# Minibinder variants against dehydrogenase/reductase SDR family member 7-like (Scleractinia)

Target sequence (may be one domain of the protein): MKNLLKMSSSILERLIFLVNNGGRSQRSLVKKTSLEVDKALINLNLIGTISLTKAVLPHMIERLYGQIVIVSSVLGKFGWPYGAAYCASKHALQGYFDSARIELTQHNIQVQTVLPGPVKSNITRHAFTEDVNVQFKETSNYQEIQARKMPTERCAKLMLVGMANNLDELWISENPMLLMTYANQYFPTVFRWFSNEFLLERITKLYMKEN

Starting design, a 70-residue minibinder: GLSAEEILIYIAMFLMQVDMQRQMGTLDPEVQQVKDELAEFFRENPDDLEDAEKVAREMGVKNFKKILNQ

The predicted pose of the binder on its target:
Amino acid sequence: MKNLLKMSSSILERLIFLVNNGGRSQRSLVKKTSLEVDKALINLNLIGTISLTKAVLPHMIERLYGQIVIVSSVLGKFGWPYGAAYCASKHALQGYFDSARIELTQHNIQVQTVLPGPVKSNITRHAFTEDVNVQFKETSNYQEIQARKMPTERCAKLMLVGMANNLDELWISENPMLLMTYANQYFPTVFRWFSNEFLLERITKLYMKEN
Amino acid sequence: GLSAEEILIYIAMFLMQVDMQRQMGTLDPEVQQVKDELAEFFRENPDDLEDAEKVAREMGVKNFKKILNQ
Repeated sequence: MKNLLKMSSSILERLIFLVNNGGRSQRSLVKKTSLEVDKALINLNLIGTISLTKAVLPHMIERLYGQIVIVSSVLGKFGWPYGAAYCASKHALQGYFDSARIELTQHNIQVQTVLPGPVKSNITRHAFTEDVNVQFKETSNYQEIQARKMPTERCAKLMLVGMANNLDELWISENPMLLMTYANQYFPTVFRWFSNEFLLERITKLYMKEN
Repeated sequence: GLSAEEILIYIAMFLMQVDMQRQMGTLDPEVQQVKDELAEFFRENPDDLEDAEKVAREMGVKNFKKILNQ
């Protein structure tokens, strides 16, 4: 292990982010989404995260120290059209790891949930659609849309800041998603009315523009 | 920061993620890029590769070198 500690911090930060943010997004209406896609999203986003956590947990318990960082989403707090199973999987992470935090405090293990908004990544590029064998294909507008999102390196740096400050839950997002997350938190009835009235048309229009 | 053993545990978990993405479909290019950079590091540091493979095997990762070098 002589040179391992000399590994570039950029590689290590990106590696940690990707380990904790493994999963797939979704772009399909509930009416058109196969149950197989629902199961795949739950399996990849929720069960995969639990499995990775369980792989490291005995080591952390033995040394009475550890930090588990779970990458959920702002969509772990509210719903989003075309993303029902994705939202369900990210909400389930919140519940699972809030419960785990309570149990693991006795072992001096910290559990942090990070809720990012839109971040530059290829997760939409490989999103599930209506069936497990139908994949999203990148359009000419994909790269321009990605350029408006937060850089992955910035998101990873903010995650590390939250880890250093022992935050139980960290929201990492630019507006308008950050404002929507606050609105859902403090004015849930008004936010739900707004979502029911306006979000489907707006997001459908955005997704048609990407094609 | 992180101890060397903790880093090796994260590397093993990362390669489990790589393997899972390959089995489920197309590997995410960002994940592929980080895997390639990690492979480059271990090509230059074979003693660290041996340690990483040992830790990965203890965590149940069987084909560590195959996952890393594909």

Every structure and every score on this page is computed; nothing here has been measured in the laboratory.

## Helix 1 flank and the helix 2 charge

The first variant, p.Glu5Ile/p.Asn45Ser, changes one residue in helix 1 and one in the loop before helix 3. It scores level with the starting design, which therefore remains the running best. Glu5 only grazes the target's Met1 and His59, whereas Ile5 packs against the target's Arg63. Ser45 keeps the hydrogen bond that Asn45 makes to the target's Asn3 but loses the packing around it, probably because serine is polar but smaller. Leu38 of the binder also loses its contact with the target's Met7, and Asp48 one of its hydrogen bonds.

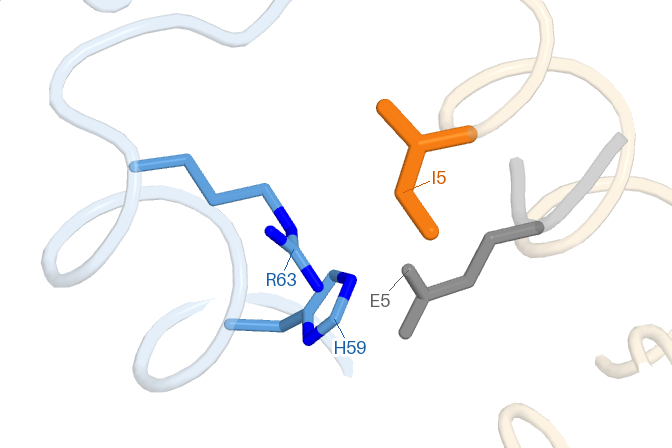
Close-up of p.Glu5Ile near the target's His59 and Arg63, with the old side chain gray, the new one orange and the target's residues blue. The close-ups each come from a single predicted structure, whose polar contacts are dashed; the description keeps to bonds found in a majority of the models.

In p.Glu37Arg, a helix 2 residue swaps negative charge for positive. This variant also scores about level, and the running best is unchanged. Glu37 packs on the target's Ile11 and forms a salt bridge with the target's Arg14. Arg37 keeps the first contact but now sits close to a like charge. Elsewhere, the binder's Glu30 picks up a salt bridge with the same Arg14, which may offset the loss.

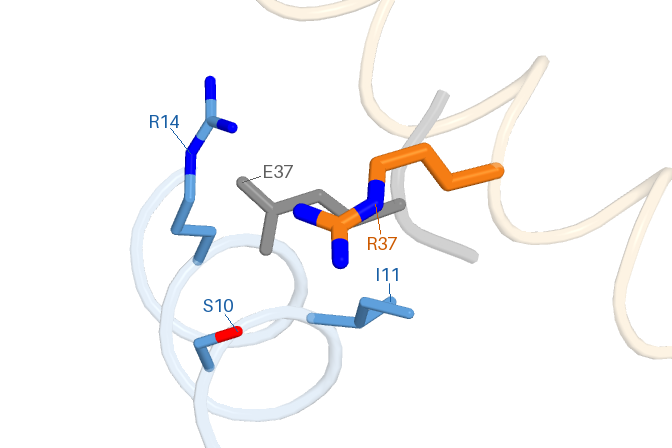
Close-up of p.Glu37Arg with the target's Ser10, Ile11 and Arg14.

The variant p.Leu2Ile/p.Ala4Lys works at the binder's amino-terminal end, where helix 1 begins. There is no real change in score, so neither substitution is carried forward. Ile2 grazes the target's Leu5, Leu12 and Ile16 just as Leu2 does. Ala4 packs on the target's Met1 and Leu5, while Lys4 rests on Leu4 instead; the carbon chain of lysine plausibly lets it lie against a hydrophobic neighbor. Asp48 and Asp51 of the binder each lose a contact with Met1.

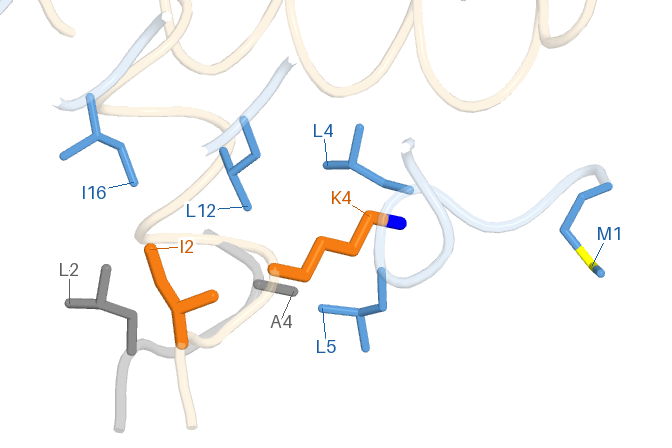
Close-up of p.Leu2Ile/p.Ala4Lys with the target's Met1, Leu4, Leu5, Leu12 and Ile16.

## Helix 2 face and the start of helix 3

The variant p.Val34Trp/p.Asp48Tyr puts an aromatic residue in helix 2 and another in helix 3. It scores below the running best and is dropped. In the running best, Val34 packs on the target's Arg14, Leu15 and Leu18, while Asp48 hydrogen-bonds to the backbone of the target's Met1 to Leu4. The model does not place this variant reliably, so its new contacts can't be read. Tryptophan may be too large for the space valine fills, but this pair cannot show which substitution does the harm.

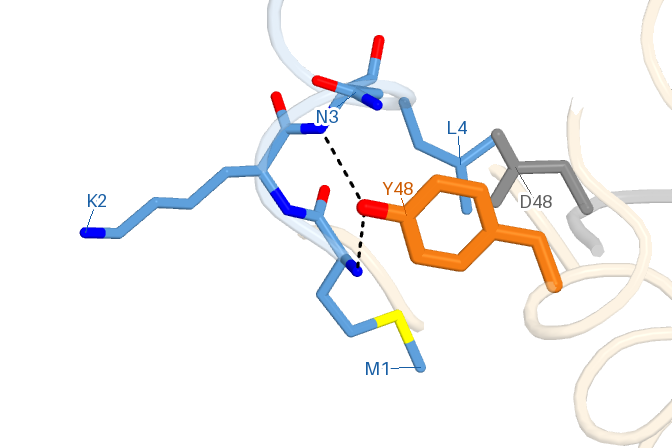
Close-up of p.Asp48Tyr with the target's Met1, Lys2, Asn3 and Leu4.

With p.Phe41Leu, a helix 2 aromatic becomes a smaller hydrophobic residue. The score holds steady, and the running best stays as it is. Phe41 packs on the target's Asn3, Leu4 and Met7; Leu41 reaches only Met7. The neighboring Phe42 of the binder takes up contact with Leu4, which may make up part of the difference, although Ile7 and Leu38 each lose a contact.

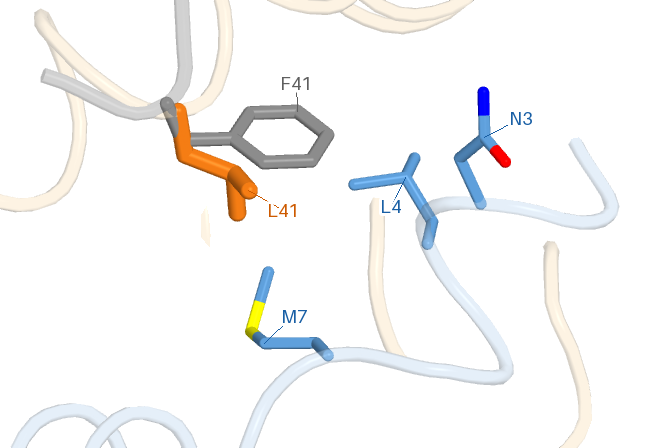
Close-up of p.Phe41Leu with the target's Asn3, Leu4 and Met7.

The variant p.Met13Val/p.Glu37Trp pairs a mid-helix 1 residue with the helix 2 position already seen as arginine. Its score is indistinguishable from that of the running best, which is kept. Val13 packs on the target's Val19 and Leu52 exactly as Met13 does, as one hydrophobic side chain might for another. Trp37 keeps the contact with the target's Ile11 but gives up the salt bridge with Arg14. The binder also shifts in its modelled pose.

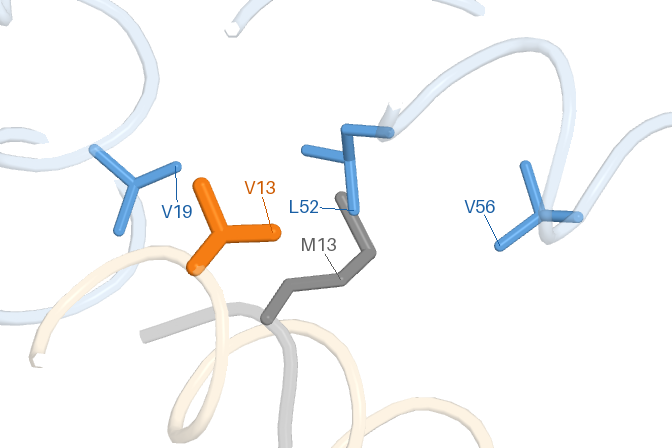
Close-up of p.Met13Val with the target's Val19, Leu52 and Val56.

## The loop between helices 1 and 2, and its neighbors

In p.Leu27Arg, a loop residue gains a positive charge. The variant scores level, leaving the running best in place. Neither Leu27 nor Arg27 has a steady contact with the target, so there is probably little at this position to gain or lose. The one difference elsewhere is a hydrogen bond from the binder's Glu6 to the target's Tyr65.

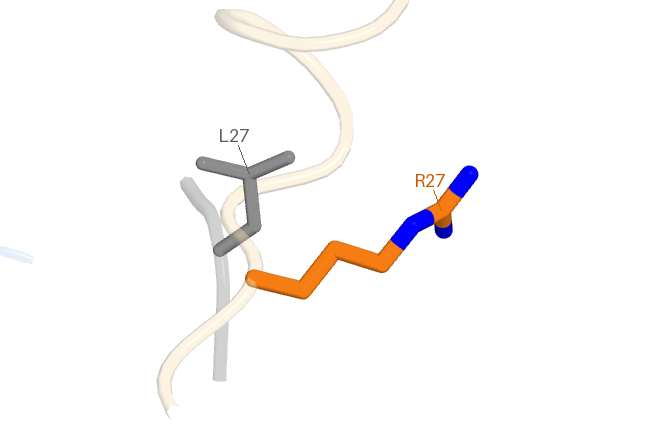
Close-up of p.Leu27Arg, with no target residue close enough to be drawn.

The variant p.Asp28Ala/p.Leu38Arg alters the same loop and the middle of helix 2. It scores below the running best, which carries on unchanged. Asp28 hydrogen-bonds to the target's Asn122, and Leu38 packs on the target's Met7. Alanine cannot make that side-chain hydrogen bond, and arginine brings charge to a hydrophobic contact, so either could be costly. The variant has no dependable predicted pose, and the two effects remain unseparated.

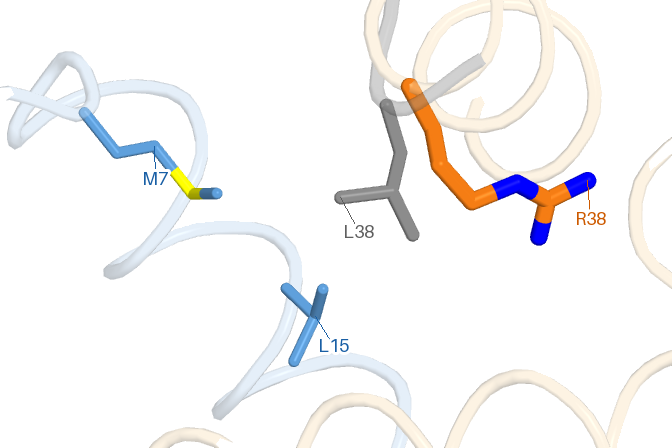
Close-up of p.Leu38Arg, with the variant laid onto the earlier design's pose, near the target's Met7 and Leu15.

Next, p.Gly25Asp/p.Asp48Met changes the loop once more, together with the helix 3 acid. The outcome is a score on a par with the running best, and neither substitution is kept. Residue 25 has no steady target contact as glycine or as aspartate. Met48 still packs on the target's Asn3 and Leu4, but all of Asp48's hydrogen bonds to the target's backbone are gone, as expected when a hydrophobic side chain replaces an acid. Why so many lost bonds leave the score level is not clear from the contacts.

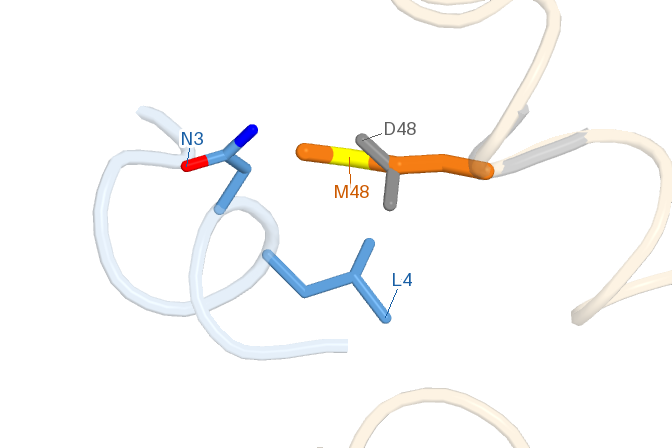
Close-up of p.Asp48Met, with the old binder laid onto the new pose, near the target's Asn3 and Leu4.

## The helix 1 aromatic and the target's amino terminus

The variant p.Phe14Tyr/p.Glu37Met adds a hydroxyl to a helix 1 aromatic and removes the helix 2 charge. It scores below the running best and goes no further. Phe14 packs among the target's Leu15, Leu18 and Val19, where tyrosine's polar hydroxyl may be unwelcome. Glu37 has already been replaced by arginine, and by tryptophan in a pair, without a drop, which directs some suspicion to Tyr14. Still, no confident placement is available, and the pair is never split.

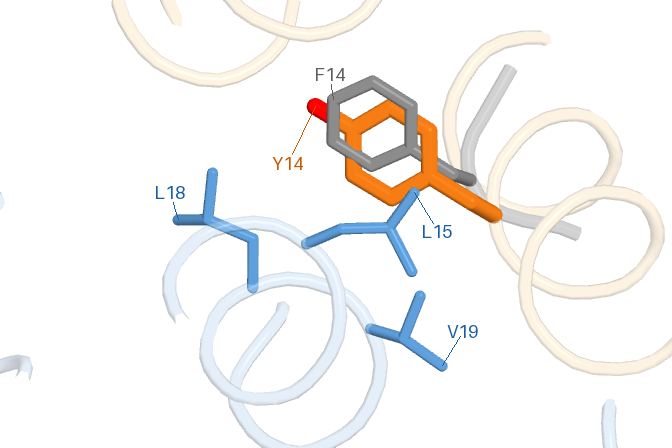
Close-up of p.Phe14Tyr with the target's Leu15, Leu18 and Val19.

In p.Phe14Leu/p.Asp51Lys, the same helix 1 position becomes leucine while a helix 3 acid becomes a base. This one scores about the same as the running best, which stands. Leu14 keeps the target's Leu15 and Val19 but loses Leu18, consistent with a smaller hydrophobic side chain. Lys51 still packs on the target's Met1, without Asp51's hydrogen bond to that residue's backbone. New contacts from the binder's Leu2 and Gln17 accompany these losses.

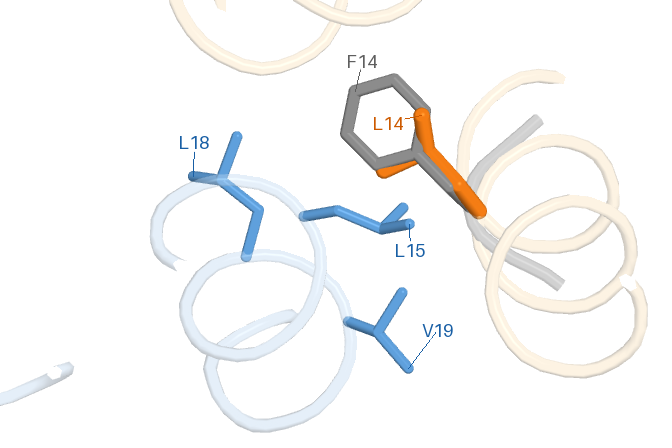
Close-up of p.Phe14Leu with the target's Leu15, Leu18 and Val19.

The variant p.Asp48Tyr tests the helix 3 tyrosine by itself. It scores level with the running best, so aspartate stays. Tyr48 packs on the target's Met1, Asn3 and Leu4 as Asp48 does, and it keeps hydrogen bonding to Asn3; tyrosine is both large and polar, which may explain why it serves here. This makes Trp34, or its combination with Tyr48, the likelier source of the earlier drop.

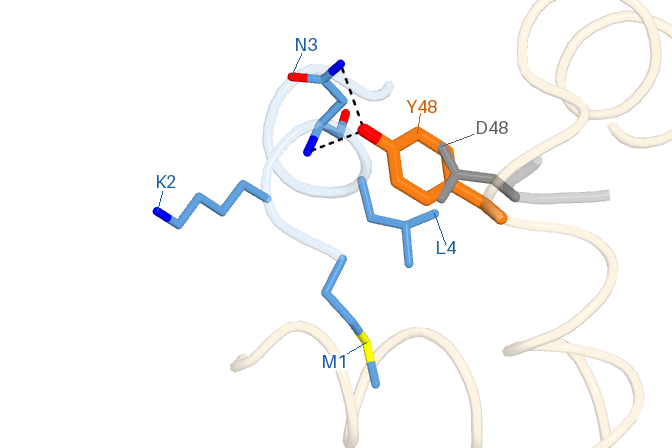
Close-up of p.Asp48Tyr on its own with the target's Met1, Lys2, Asn3 and Leu4.

With p.Leu8Ser, a hydrophobic helix 1 residue becomes small and polar. Again the score matches that of the running best, and leucine is retained. Leu8 packs on the target's Met1 and Leu4, whereas Ser8 hardly meets either, as its size would suggest. The binder's Phe42 gains a contact with Leu4, which may soften the loss.

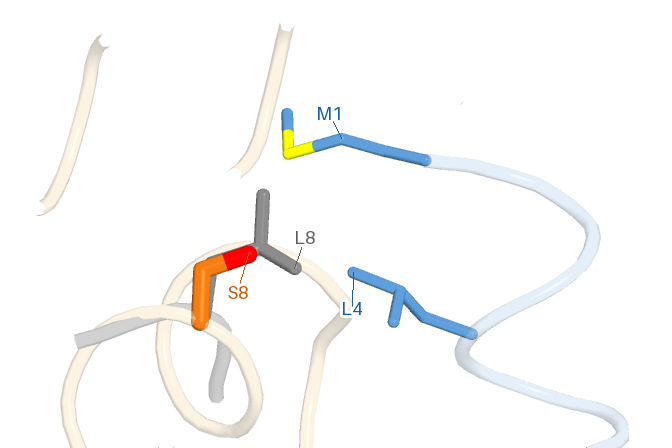
Close-up of p.Leu8Ser with the target's Met1 and Leu4.

## The middle of helix 1

The variant p.Met13Arg/p.Met16Gln replaces two methionines with polar residues. It scores far above the running best, and both substitutions are carried forward. Met13 packs on the target's Val19 and Leu52; Arg13 keeps both and adds Gly48. Arginine's long carbon chain may preserve the hydrophobic contact while its charged end stays in a more polar setting. Met16 packs on Leu52, but Gln16 has no steady contact. Elsewhere, the binder's Leu2, Glu6 and Ile9 gain packing on the target's Ile16, His59 and Ala55. The pair alone does not show how the gain is shared.

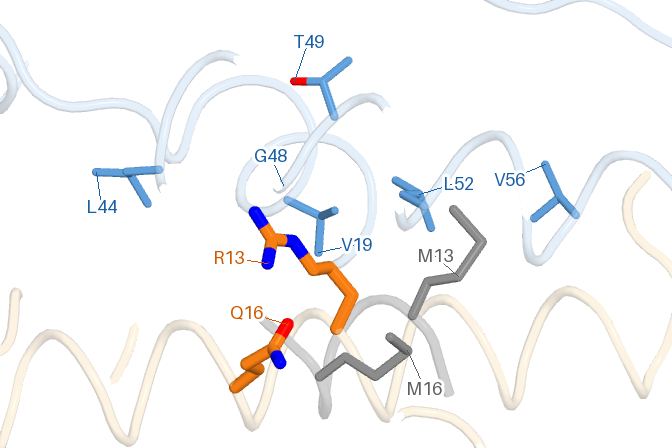
Close-up of p.Met13Arg/p.Met16Gln with the target's Val19, Leu44, Gly48, Thr49, Leu52 and Val56.

Made on this new running best, p.Phe14Leu/p.Gln33Glu revisits the helix 1 aromatic and adds an acid to helix 2. The variant scores level, and neither substitution is adopted. Leu14 once more gives up the target's Leu18 while holding Leu15 and Val19. Glu33 forms a salt bridge with the target's Arg14, as opposite charges can, where Gln33 only skims it. Arg13 also gains a hydrogen bond to the backbone of the target's Gly48, yet these additions bring no higher score.

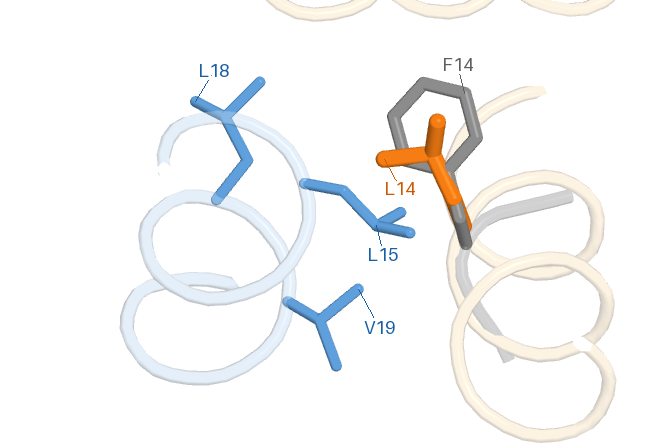
Close-up of p.Phe14Leu in the Arg13/Gln16 background with the target's Leu15, Leu18 and Val19.

The variant p.Ala4Leu/p.Ile11Trp enlarges two helix 1 residues. It scores far below the running best and is discarded. Ala4 packs on the target's Met1 and Leu5, and Ile11 lies at the edge of contact with Leu4, Met7 and Leu15. The added bulk may disturb a close fit, but the pose is unreliable and the two substitutions are not tested apart.

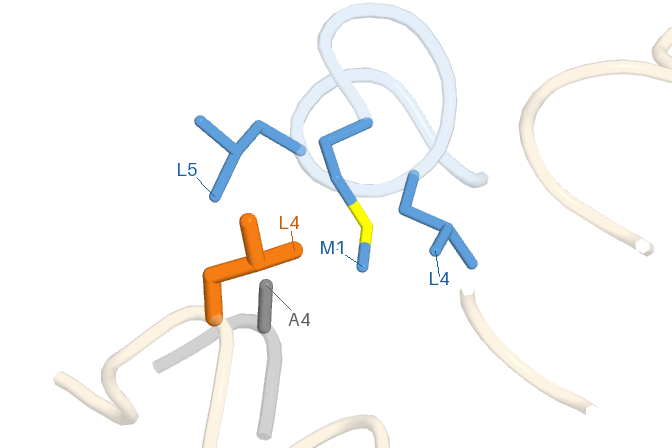
Close-up of p.Ala4Leu with the target's Met1, Leu4 and Leu5.

In p.Arg13Met, the starting residue returns at position 13 while Gln16 stays. The variant scores far below the running best, so Arg13 is kept. Met13 packs on the target's Val19 and Val56, losing Gly48 and Leu52. Glu5 of the binder gains a salt bridge with the target's Arg63, but Leu2 and Glu6 lose packing. Since only residue 13 changes, much of the earlier gain appears to depend on arginine, at least alongside Gln16. Hydrophobic packing alone seems not to be enough here.

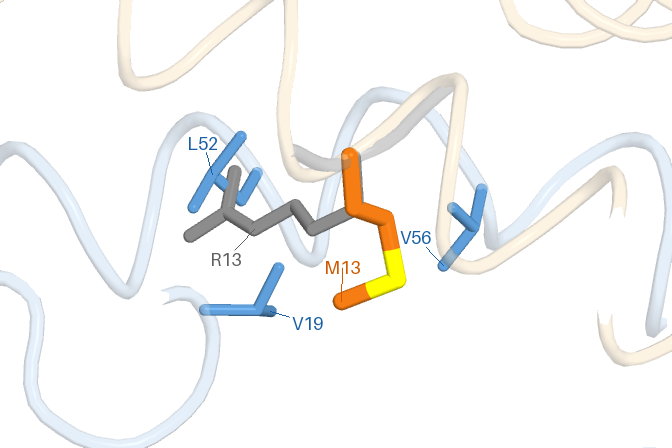
Close-up of p.Arg13Met, with the old binder laid onto the new pose, near the target's Val19, Leu52 and Val56.

With p.Gln17Asp, a neutral polar residue in helix 1 becomes a shorter, charged one. It scores far above the running best and replaces it. Gln17 packs on the target's Val19 and hydrogen-bonds to its backbone; Asp17 scarcely meets it, so the gain does not come from direct contacts. Elsewhere, Ser3 packs on the target's Arg63, Glu6 hydrogen-bonds to the backbone of Met60, and Arg13 does so to that of Gly48. That last bond also appears in the level-scoring p.Phe14Leu/p.Gln33Glu variant, so it is not a sufficient explanation. The contacts leave the size of this gain largely unexplained.

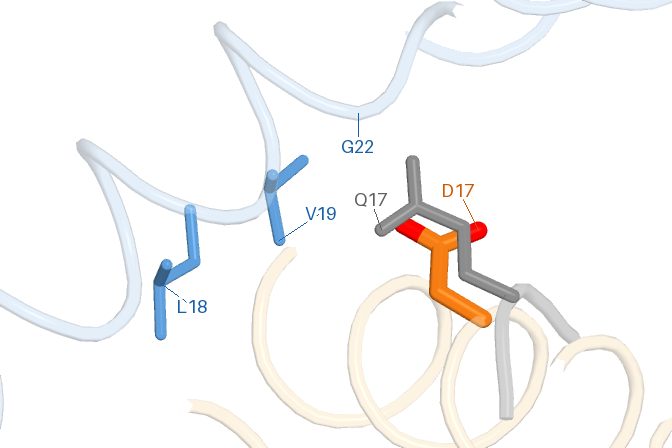
Close-up of p.Gln17Asp with the target's Leu18, Val19 and Gly22.

## The final complex

The overall best is the starting design with p.Met13Arg/p.Met16Gln/p.Gln17Asp. It scores far above the start, and its predicted interface is confident.

Final design: GLSAEEILIYIARFLQDVDMQRQMGTLDPEVQQVKDELAEFFRENPDDLEDAEKVAREMGVKNFKKILNQ

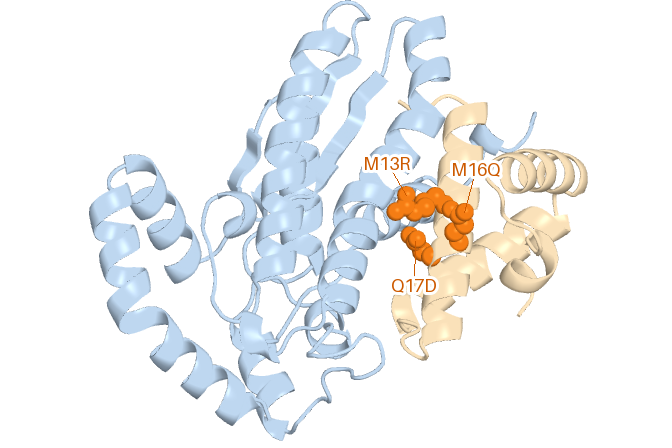
The whole final complex, with the target pale blue, the binder pale orange and the side chains that differ from the start shown as orange spheres.

## What this target wants from a binder

The predictions favor a binder whose helices 1 and 2 lay hydrophobic side chains on the target's amino-terminal helical region, with polar contacts around them. In the final model, Ile7, Tyr10 and Phe14 of helix 1 and Val31, Val34 and Phe41 of helix 2 carry much of this packing. Leucine is tolerated at 41 and, in two pairs, at 14. Tyrosine at 14 and tryptophan at 34 are best treated with caution, though each was tried only with a partner.

The clearest preference is at position 13, where arginine is predicted to outperform methionine when Gln16 is present. Valine there, tried in a pair before that change, brought no gain. Aspartate is favored over glutamine at 17, for reasons the contacts do not reveal. Glutamine at 16 belongs to the best design, but its own share is unknown.

Some visible contacts look replaceable. Position 37 accepts arginine, and tryptophan in a pair, without a predicted loss, so its salt bridge with the target's Arg14 is not essential. Position 48 accepts tyrosine, and methionine in a pair, despite Asp48's many hydrogen bonds. Serine at 8 also holds level.

Two pairs mark places for care: Asp28 with Leu38, and Ala4 with Ile11. The predictions favor keeping the original residues there over losing the loop acid while adding charge at 38, or over adding bulk at 4 and 11 together. Lysine at 4 is tolerated alongside Ile2, so that position is not closed to every larger side chain. More broadly, adding a contact does not reliably raise the predicted score, and losing one does not reliably lower it.